Interviewer: The target is a DUF2203 domain-containing protein: MSEKLRYFTFEQANAMVRMIRPMMAEILRLRQLILDRQPEVWPVVEKAAGNGGSREASLAAREFQRLDSLVREIQATGAVIKDINHGLVDFPAMKEEREVYLCWKYGEEEIRFWHEIDTGFASRQPWE

The starting minibinder is: MDEENIKEIKEIMEKSKELIKKLEKDIDSKFNKEYLELYRLFIAAYYAAENPDPKEVKEELKKLKKELEEVEEKIR

Computed backbone of the complex, before any changes:
């Protein structure tokens, strides 16, 4: 269900980062597993019997389904994933009565930056 | 599965991976939806060999190739 944009306080966004961090770690792991699939080996196994090849294709599909589900779950919190590969996540917030994004990148301990809603990572400024 | 279908599967998977790597070069590339779509296309091509009917596989691969070309145009 699509809801209106939610605004986070700085503290709320950082609390959400703690919940999102393991989900983002799993997304990044799943993307690597998917890309490591090797097509030449897979088609040979499929022809041999339905046993081995069908299992590999099913695992790949579940890896993508899990990745997609995690992306959706993070965005259901009201956070916006801006770059899946780099783990870039924005949180809608209010600064002096205007909309901004609090900006977090996977690997950072906590949120320390913000930027205007029509800009991005390169324009990040310290929150305080 | 015929050799033409296997070749096309490999080509779609390789191209999808190439475009994924292109998007990964820049942080905040703004093509997040296209990035996810490339993964879907990669997996769909990988999964296409599950259908034992080579004619149905060929039709699916035509669809996937068109979708891949559309994504490539968007991110060009």
């Amino acid at each position: 269900m699509s809801e209106k944009l939610r605004y986070f306080t700085f503290e709320q966004a950082n609390a959400m980062v703690r919940m999102i961090r393991p989900m983002m770690a799993e997304i990044l792991r799943l993307r690597q597993l998917i890309l490591d699939r090797q097509p030449e080996v897979w088609p040979v196994v499929e022809k041999a019997a339905g046993n081995g090849g069908s299992r590999e294709a099913s695992l790949a599909a579940r890896e993508f389904q899990r990745l997609d589900s995690l992306v959706r779950e993070i965005q259901a919190t009201g956070a916006v994933i801006k770059d899946i590969n780099h783990g870039l996540v924005d949180f809608p917030a209010m600064k002096e009565e205007r909309e901004v994004y609090l900006c977090w990148k996977y690997g950072e301990e906590e949120i320390r930056f913000w930027h205007e809603i029509d800009t991005g990572f390169a324009s990040r400024q310290p929150w305080e | 599965m015929d050799e033409e279908n296997i070749k096309e599967i490999k080509e779609i998977m390789e191209k999808s991976k190439e475009l994924i790597k292109k998007l990964e070069k820049d942080i905040d590339s703004k093509f997040n939806k296209e990035y996810l779509e490339l993964y879907r296309l990669f997996i769909a091509a990988y999964y296409a060999a599950e259908n034992p009917d080579p004619k149905e596989v060929k039709e699916e691969l035509k669809k996937l190739k068109k979708e891949l070309e559309e994504v490539e145009e968007k991110i060009r």

Designer: Every structure and binding effect here is a computed prediction, not a laboratory measurement.

Interviewer: The first variant changes binder Glu24 to Arg and Ile27 to Arg. Glu24 forms a salt bridge with target Arg31, while Ile27 rests against target His86, Lys105 and Phe121. Is predicted binding tighter or looser?

Designer: Far looser, with no reliable bound arrangement. Both arginines may be repelled by the target's nearby positive charges. The starting design remains the parent sequence, on which edits are made.

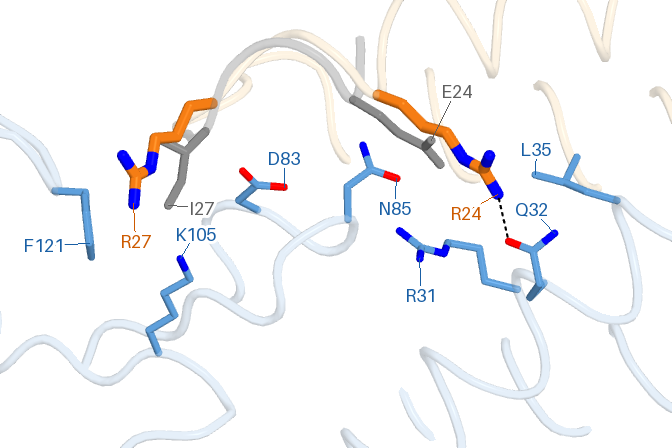
Binder Glu24 to Arg and Ile27 to Arg near target Arg31, Lys105 and Phe121, with old side chains gray, new ones orange and target residues blue. Each close-up shows one of several predicted models, with close polar atoms joined by dashes; the description keeps to bonds found in a majority of the models.

Interviewer: Binder Asp28 touches target Leu88 and hydrogen-bonds with target Asp83 and Phe121. Would I regret ordering Asp28 to Met together with Glu24 to His?

Designer: Probably; predicted binding gets worse. The binder's placement is uncertain, but histidine lacks the negative charge that pairs with target Arg31, which may contribute.

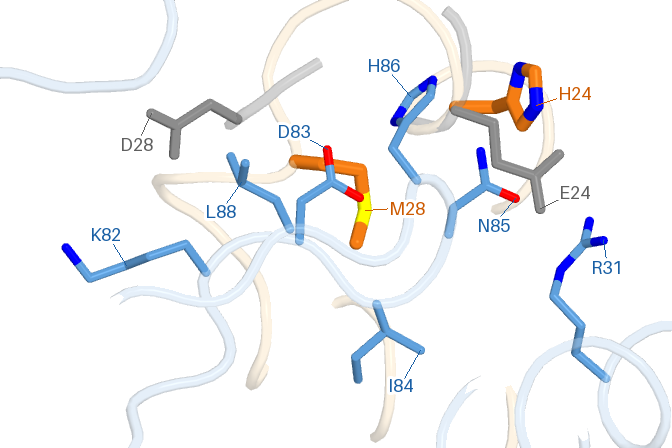
Binder Asp28 to Met and Glu24 to His, overlaid on the parent's pose, with target Arg31, Asp83 and Leu88.

Interviewer: Binder Phe42 leans on target Ile34. Is Phe42 to Trp plus Glu24 to Trp expected to keep, gain or lose binding?

Designer: Likely to lose it, again without a dependable pose. Removing the salt bridge and adding bulky rings could both matter.

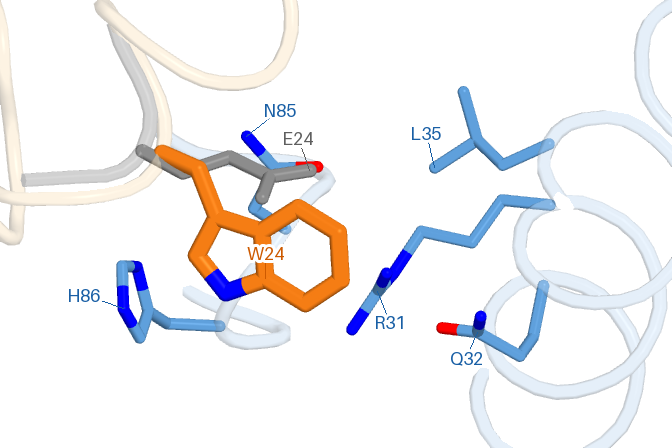
Binder Glu24 to Trp with target Arg31, Asn85 and His86.

Interviewer: Binder Ile20, in the first helix, sits against target Leu35. Does Ile20 to Gln help or hurt?

Designer: It hurts predicted binding. Glutamine only grazes Leu35, and binder Tyr39 loses its hydrogen bond to target Arg31. A polar amide probably covers leucine poorly.

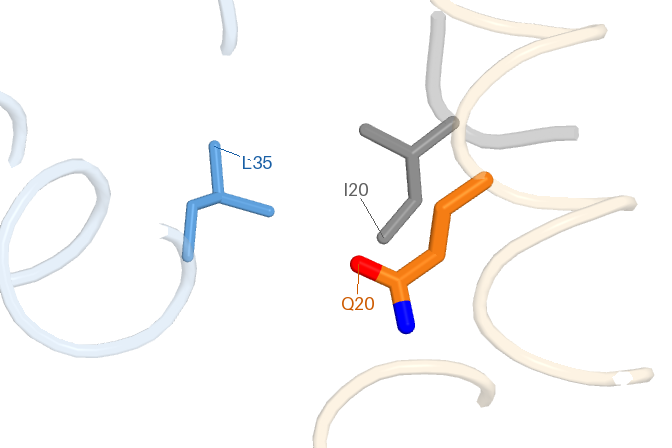
Binder Ile20 to Gln beside target Leu35.

Interviewer: Besides bonding to Arg31, binder Tyr39 contacts target Ile34, Leu35 and Phe64. Is the interaction likely to be reinforced by Tyr39 to Arg, Glu24 to Arg and Ile27 to Pro?

Designer: No, likely undermined severely, and no clear pose emerges. Added positive charge around target Arg31 is one plausible cause; proline might also distort the binder's loop.

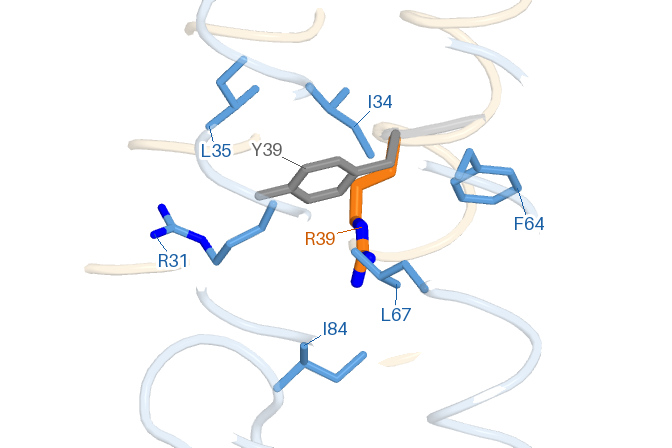
Binder Tyr39 to Arg, overlaid on the parent's pose, with target Arg31, Leu35 and Phe64.

Interviewer: Binder Tyr47, in the second helix, lies over target Ala57 and Ala61. Is Tyr47 to Ile predicted to bind more tightly or more loosely?

Designer: Far more tightly in the prediction, so this becomes the parent sequence. Isoleucine keeps the Ala57 contact, while binder Tyr39 and Tyr46 gain hydrogen bonds to target Asn85 and Arg37, respectively. A compact hydrophobic side chain may let the helix settle better against these alanines.

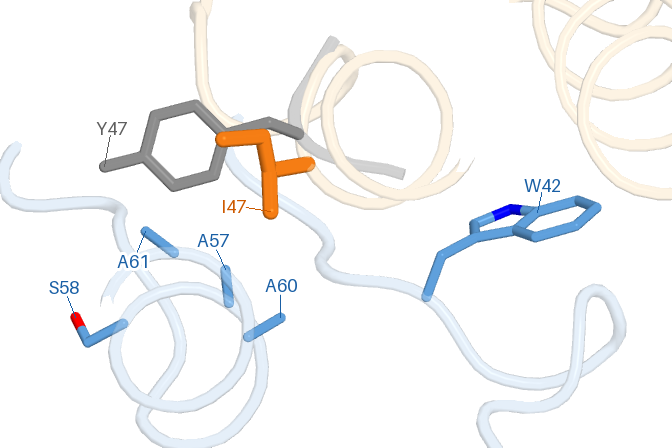
Binder Tyr47 to Ile with target Ala57, Ala60 and Ala61.

Interviewer: Binder Leu36 now touches target Phe64. Would I regret ordering Leu36 to Phe?

Designer: Probably; modelled binding gets much worse. The ring reaches target Phe64, Leu67, Asp68 and Ile84, but the binder shifts and loses hydrogen bonds to target Asn85 and His86. Extra local packing seems to come at the expense of the overall fit.

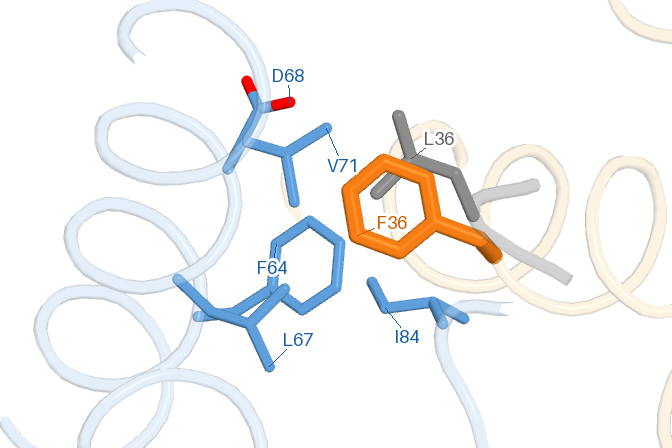
Binder Leu36 to Phe among target Phe64, Leu67, Asp68 and Ile84.

Interviewer: Binder Asn32 hydrogen-bonds to the target backbone at Ile81 and Ile84, Tyr35 to target Asn85, and Tyr46 to target Arg37. Should I expect Asn32 to Asp, Tyr35 to Leu and Tyr46 to Phe to keep, gain or lose binding?

Designer: Expect a large loss. The binder sits differently, its Asp32 has no lasting contact, and the leucine and phenylalanine merely brush the target. Each edit removes a hydrogen-bond donor, but their effects cannot be separated.

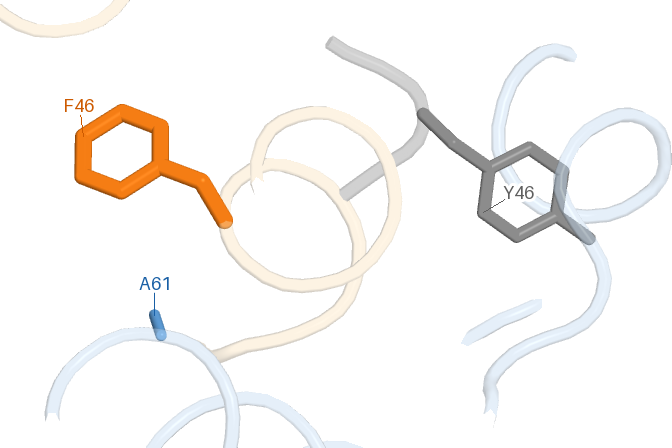
Binder Tyr46 to Phe near target Ala61, with the old binder overlaid on the new pose.

Interviewer: Binder Glu50 meets target Gly53 and Ala57 and bonds to the target backbone at Ser54. Does Glu50 to Leu, together with Ile20 to Leu and Tyr46 to Arg, help or hurt?

Designer: It hurts greatly in the prediction. Binder Arg46 bonds to the target backbone and Leu50 reaches target Arg37 and Pro39, but Leu20 loses steady contact and the first helix leaves Pro39. That displacement probably outweighs the new interactions.

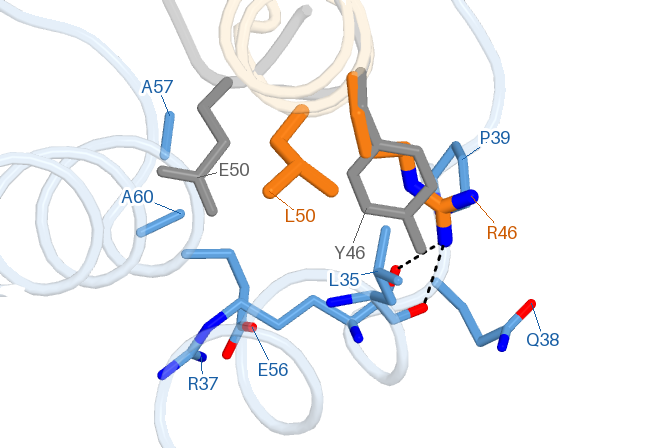
Binder Glu50 to Leu and Tyr46 to Arg near target Arg37, Pro39 and Ala57, with the old binder overlaid on the new pose.

Interviewer: Are Ile20 to Gln, Asn32 to Ile and Phe42 to Gln likely to reinforce the interaction? Binder Ile20 and Phe42 both cover target Leu35, while Asn32 bonds to the target backbone.

Designer: No, they likely undermine it badly. In a shifted pose, binder Ile32 touches target Ile84, Gln42 bonds to target Gln38, and Gln20 finds no stable partner. Lost hydrophobic cover may contribute, since Ile20 to Gln is unfavorable alone.

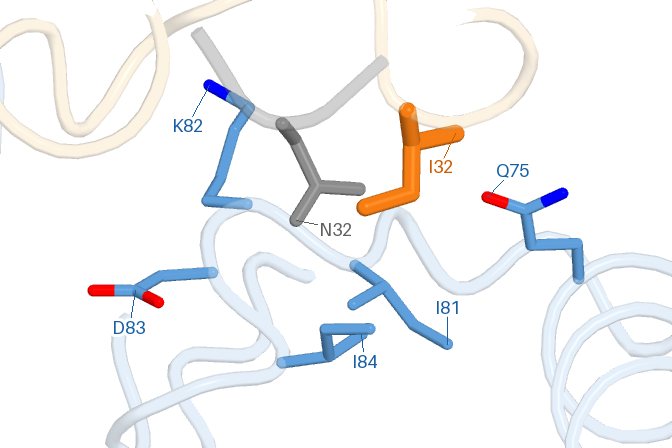
Binder Asn32 to Ile with target Ile81, Lys82 and Ile84.

Interviewer: Binder Tyr39 bonds to target Arg31 and Asn85, whereas Pro52 has no regular contact. Is the variant with Tyr39 to Glu and Pro52 to Phe predicted to be tighter or looser?

Designer: Looser, although binder Glu39 forms a salt bridge with Arg31 and Phe52 reaches target Val44. A charge pair apparently cannot replace tyrosine's packing against target Leu35 and Phe64, though losing the proline may also cost something.

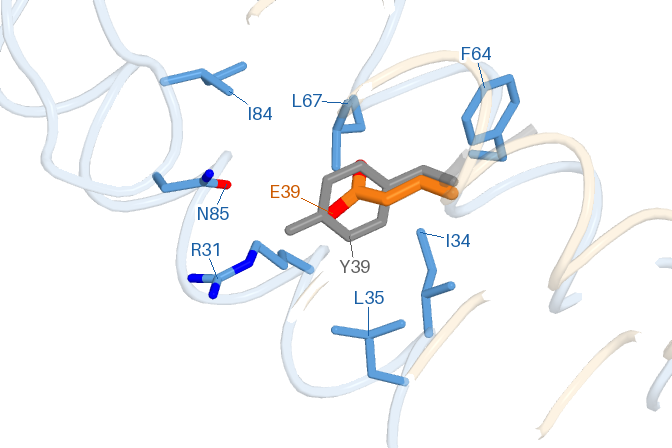
Binder Tyr39 to Glu with target Arg31, Leu35, Phe64 and Asn85.

Interviewer: Binder Lys10 lies against target Pro39 and Trp42. Would I regret ordering Lys10 to Trp with Tyr39 to Val?

Designer: Probably; computed binding is far worse. The pose changes, with the tryptophan on target Val45 and the valine touching only target Phe64. Valine is presumably too short to span tyrosine's partners, but either edit could be responsible.

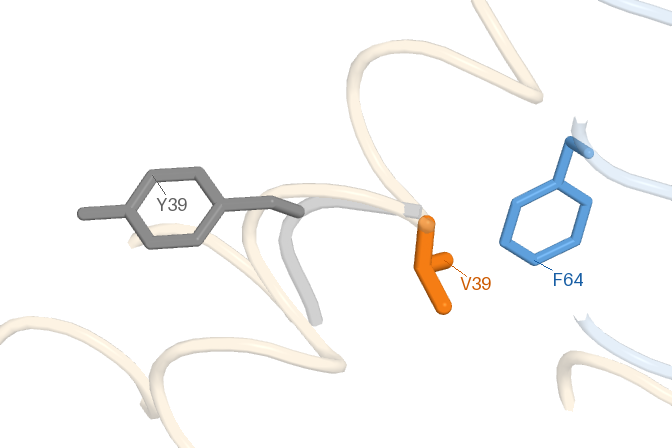
Binder Tyr39 to Val near target Phe64, with the old binder overlaid on the new pose.

Interviewer: Binder Tyr35 contacts target Ile84 and Asn85, Ile43 contacts target Ile34, Ala60 and Phe64, and Glu50 sits by target Gly53. Are Tyr35 to Gln, Ile43 to Thr and Glu50 to Leu expected to keep, gain or lose binding?

Designer: Likely to gain, and all three enter the parent sequence. Binder Gln35 bonds to target Asp83 and the Ile84 backbone, Thr43 keeps Ala60 and Phe64, and Leu50 covers target Gly53, Glu56 and Ala57. The new hydrogen bonds may help, as may removing a negative charge near Glu56, but no edit can be credited alone.

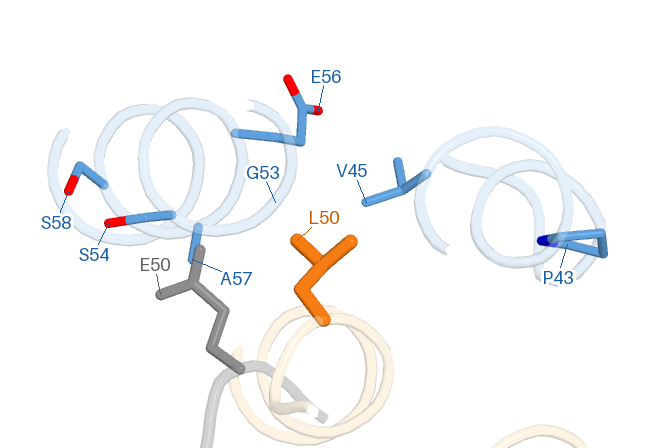
Binder Glu50 to Leu with target Gly53, Glu56 and Ala57.

Interviewer: Binder Asp28 now bonds to the target backbone at Phe121 and Ala122. Does Asp28 to Asn help or hurt?

Designer: Neither; predicted binding is about the same, and the parent sequence keeps Asp28. Asparagine only skims target Gly120, but new packing elsewhere, including binder Phe31 on target Val71, may compensate.

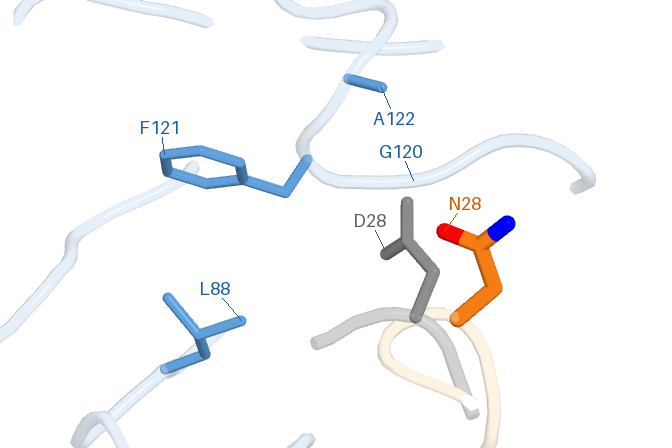
Binder Asp28 to Asn with target Gly120, Phe121 and Ala122.

Interviewer: Binder Asn32 still bonds to the backbone of target Ile81, while the binder's terminal Arg76 makes no steady contact. Are Asn32 to Pro and Arg76 to Gln likely to reinforce the interaction?

Designer: Yes, it is likely reinforced, and both carry forward. Proline nestles against target Ile81 and Lys82, and binder Leu36 and Tyr39 gain contacts with target Val71 and Leu67, respectively. Proline may steady the start of the second helix. Gln76 stays out of the interface, although its contribution cannot be excluded.

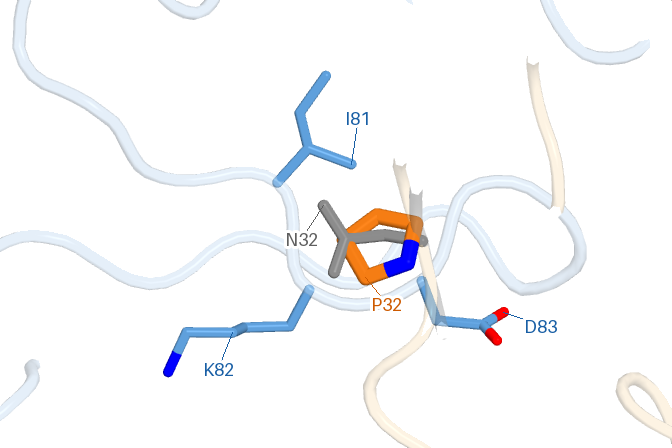
Binder Asn32 to Pro with target Ile81, Lys82 and Asp83.

Interviewer: Binder Met13 touches target Pro39, Arg40 touches target Phe64, and Tyr46 rests on target Arg37 and Ala60 while bonding to target Glu56. With Met13 to His, Arg40 to Thr and Tyr46 to Asp, is predicted binding tighter or looser?

Designer: Looser, so the parent sequence stays. Binder His13 and Thr40 keep the same partners, while Asp46 forms a salt bridge with Arg37 and touches target Trp42. Losing the tyrosine's broad packing is a possible cause.

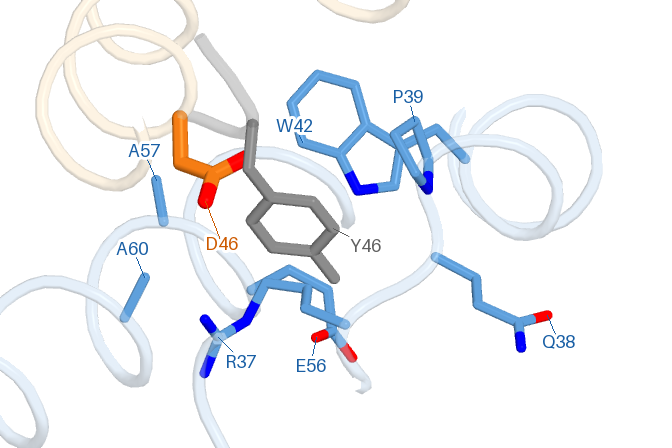
Binder Tyr46 to Asp with target Arg37, Trp42 and Glu56.

Interviewer: Which design is best overall?

Designer: The one carrying Asn32 to Pro, Tyr35 to Gln, Ile43 to Thr, Tyr47 to Ile, Glu50 to Leu and Arg76 to Gln. It is predicted to bind far better than the start: MDEENIKEIKEIMEKSKELIKKLEKDIDSKFPKEQLELYRLFTAAYIAALNPDPKEVKEELKKLKKELEEVEEKIQ

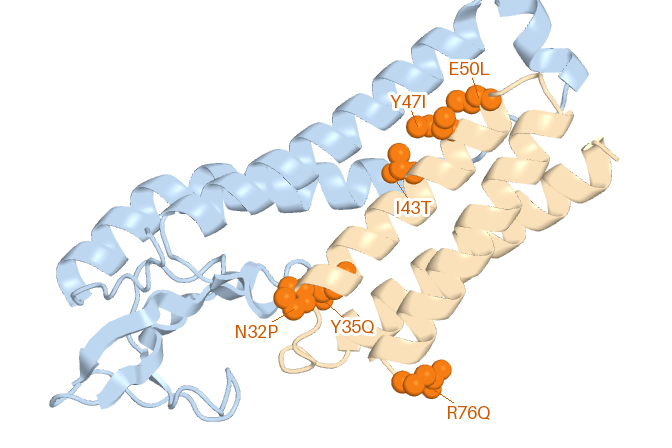
The final complex, with the target pale blue, the binder pale orange and side chains that differ from the start as orange spheres.

Interviewer: What does this target want from a binder?

Designer: The predictions favor medium-sized hydrophobic side chains against the target's helices: binder Ile47 on the alanines around Ala57, Leu36 by Phe64, and Ile20 on Leu35. Single edits support each of those choices.

Combined edits suggest, less directly, keeping binder Glu24 opposite target Arg31, hydrophobic Ile27 and Phe42, and the tyrosines at 39 and 46, which both pack and hydrogen-bond. Binder Pro32, Gln35, Thr43 and Leu50 are favored within their combinations, and position 28 tolerates Asp or Asn.

The predictions argue against aromatic bulk at binder position 36, tyrosine at 47, a polar residue at 20 and added positive charge near target Arg31. They favor contacts that preserve the seating of both binder helices over local gains that shift the whole binder.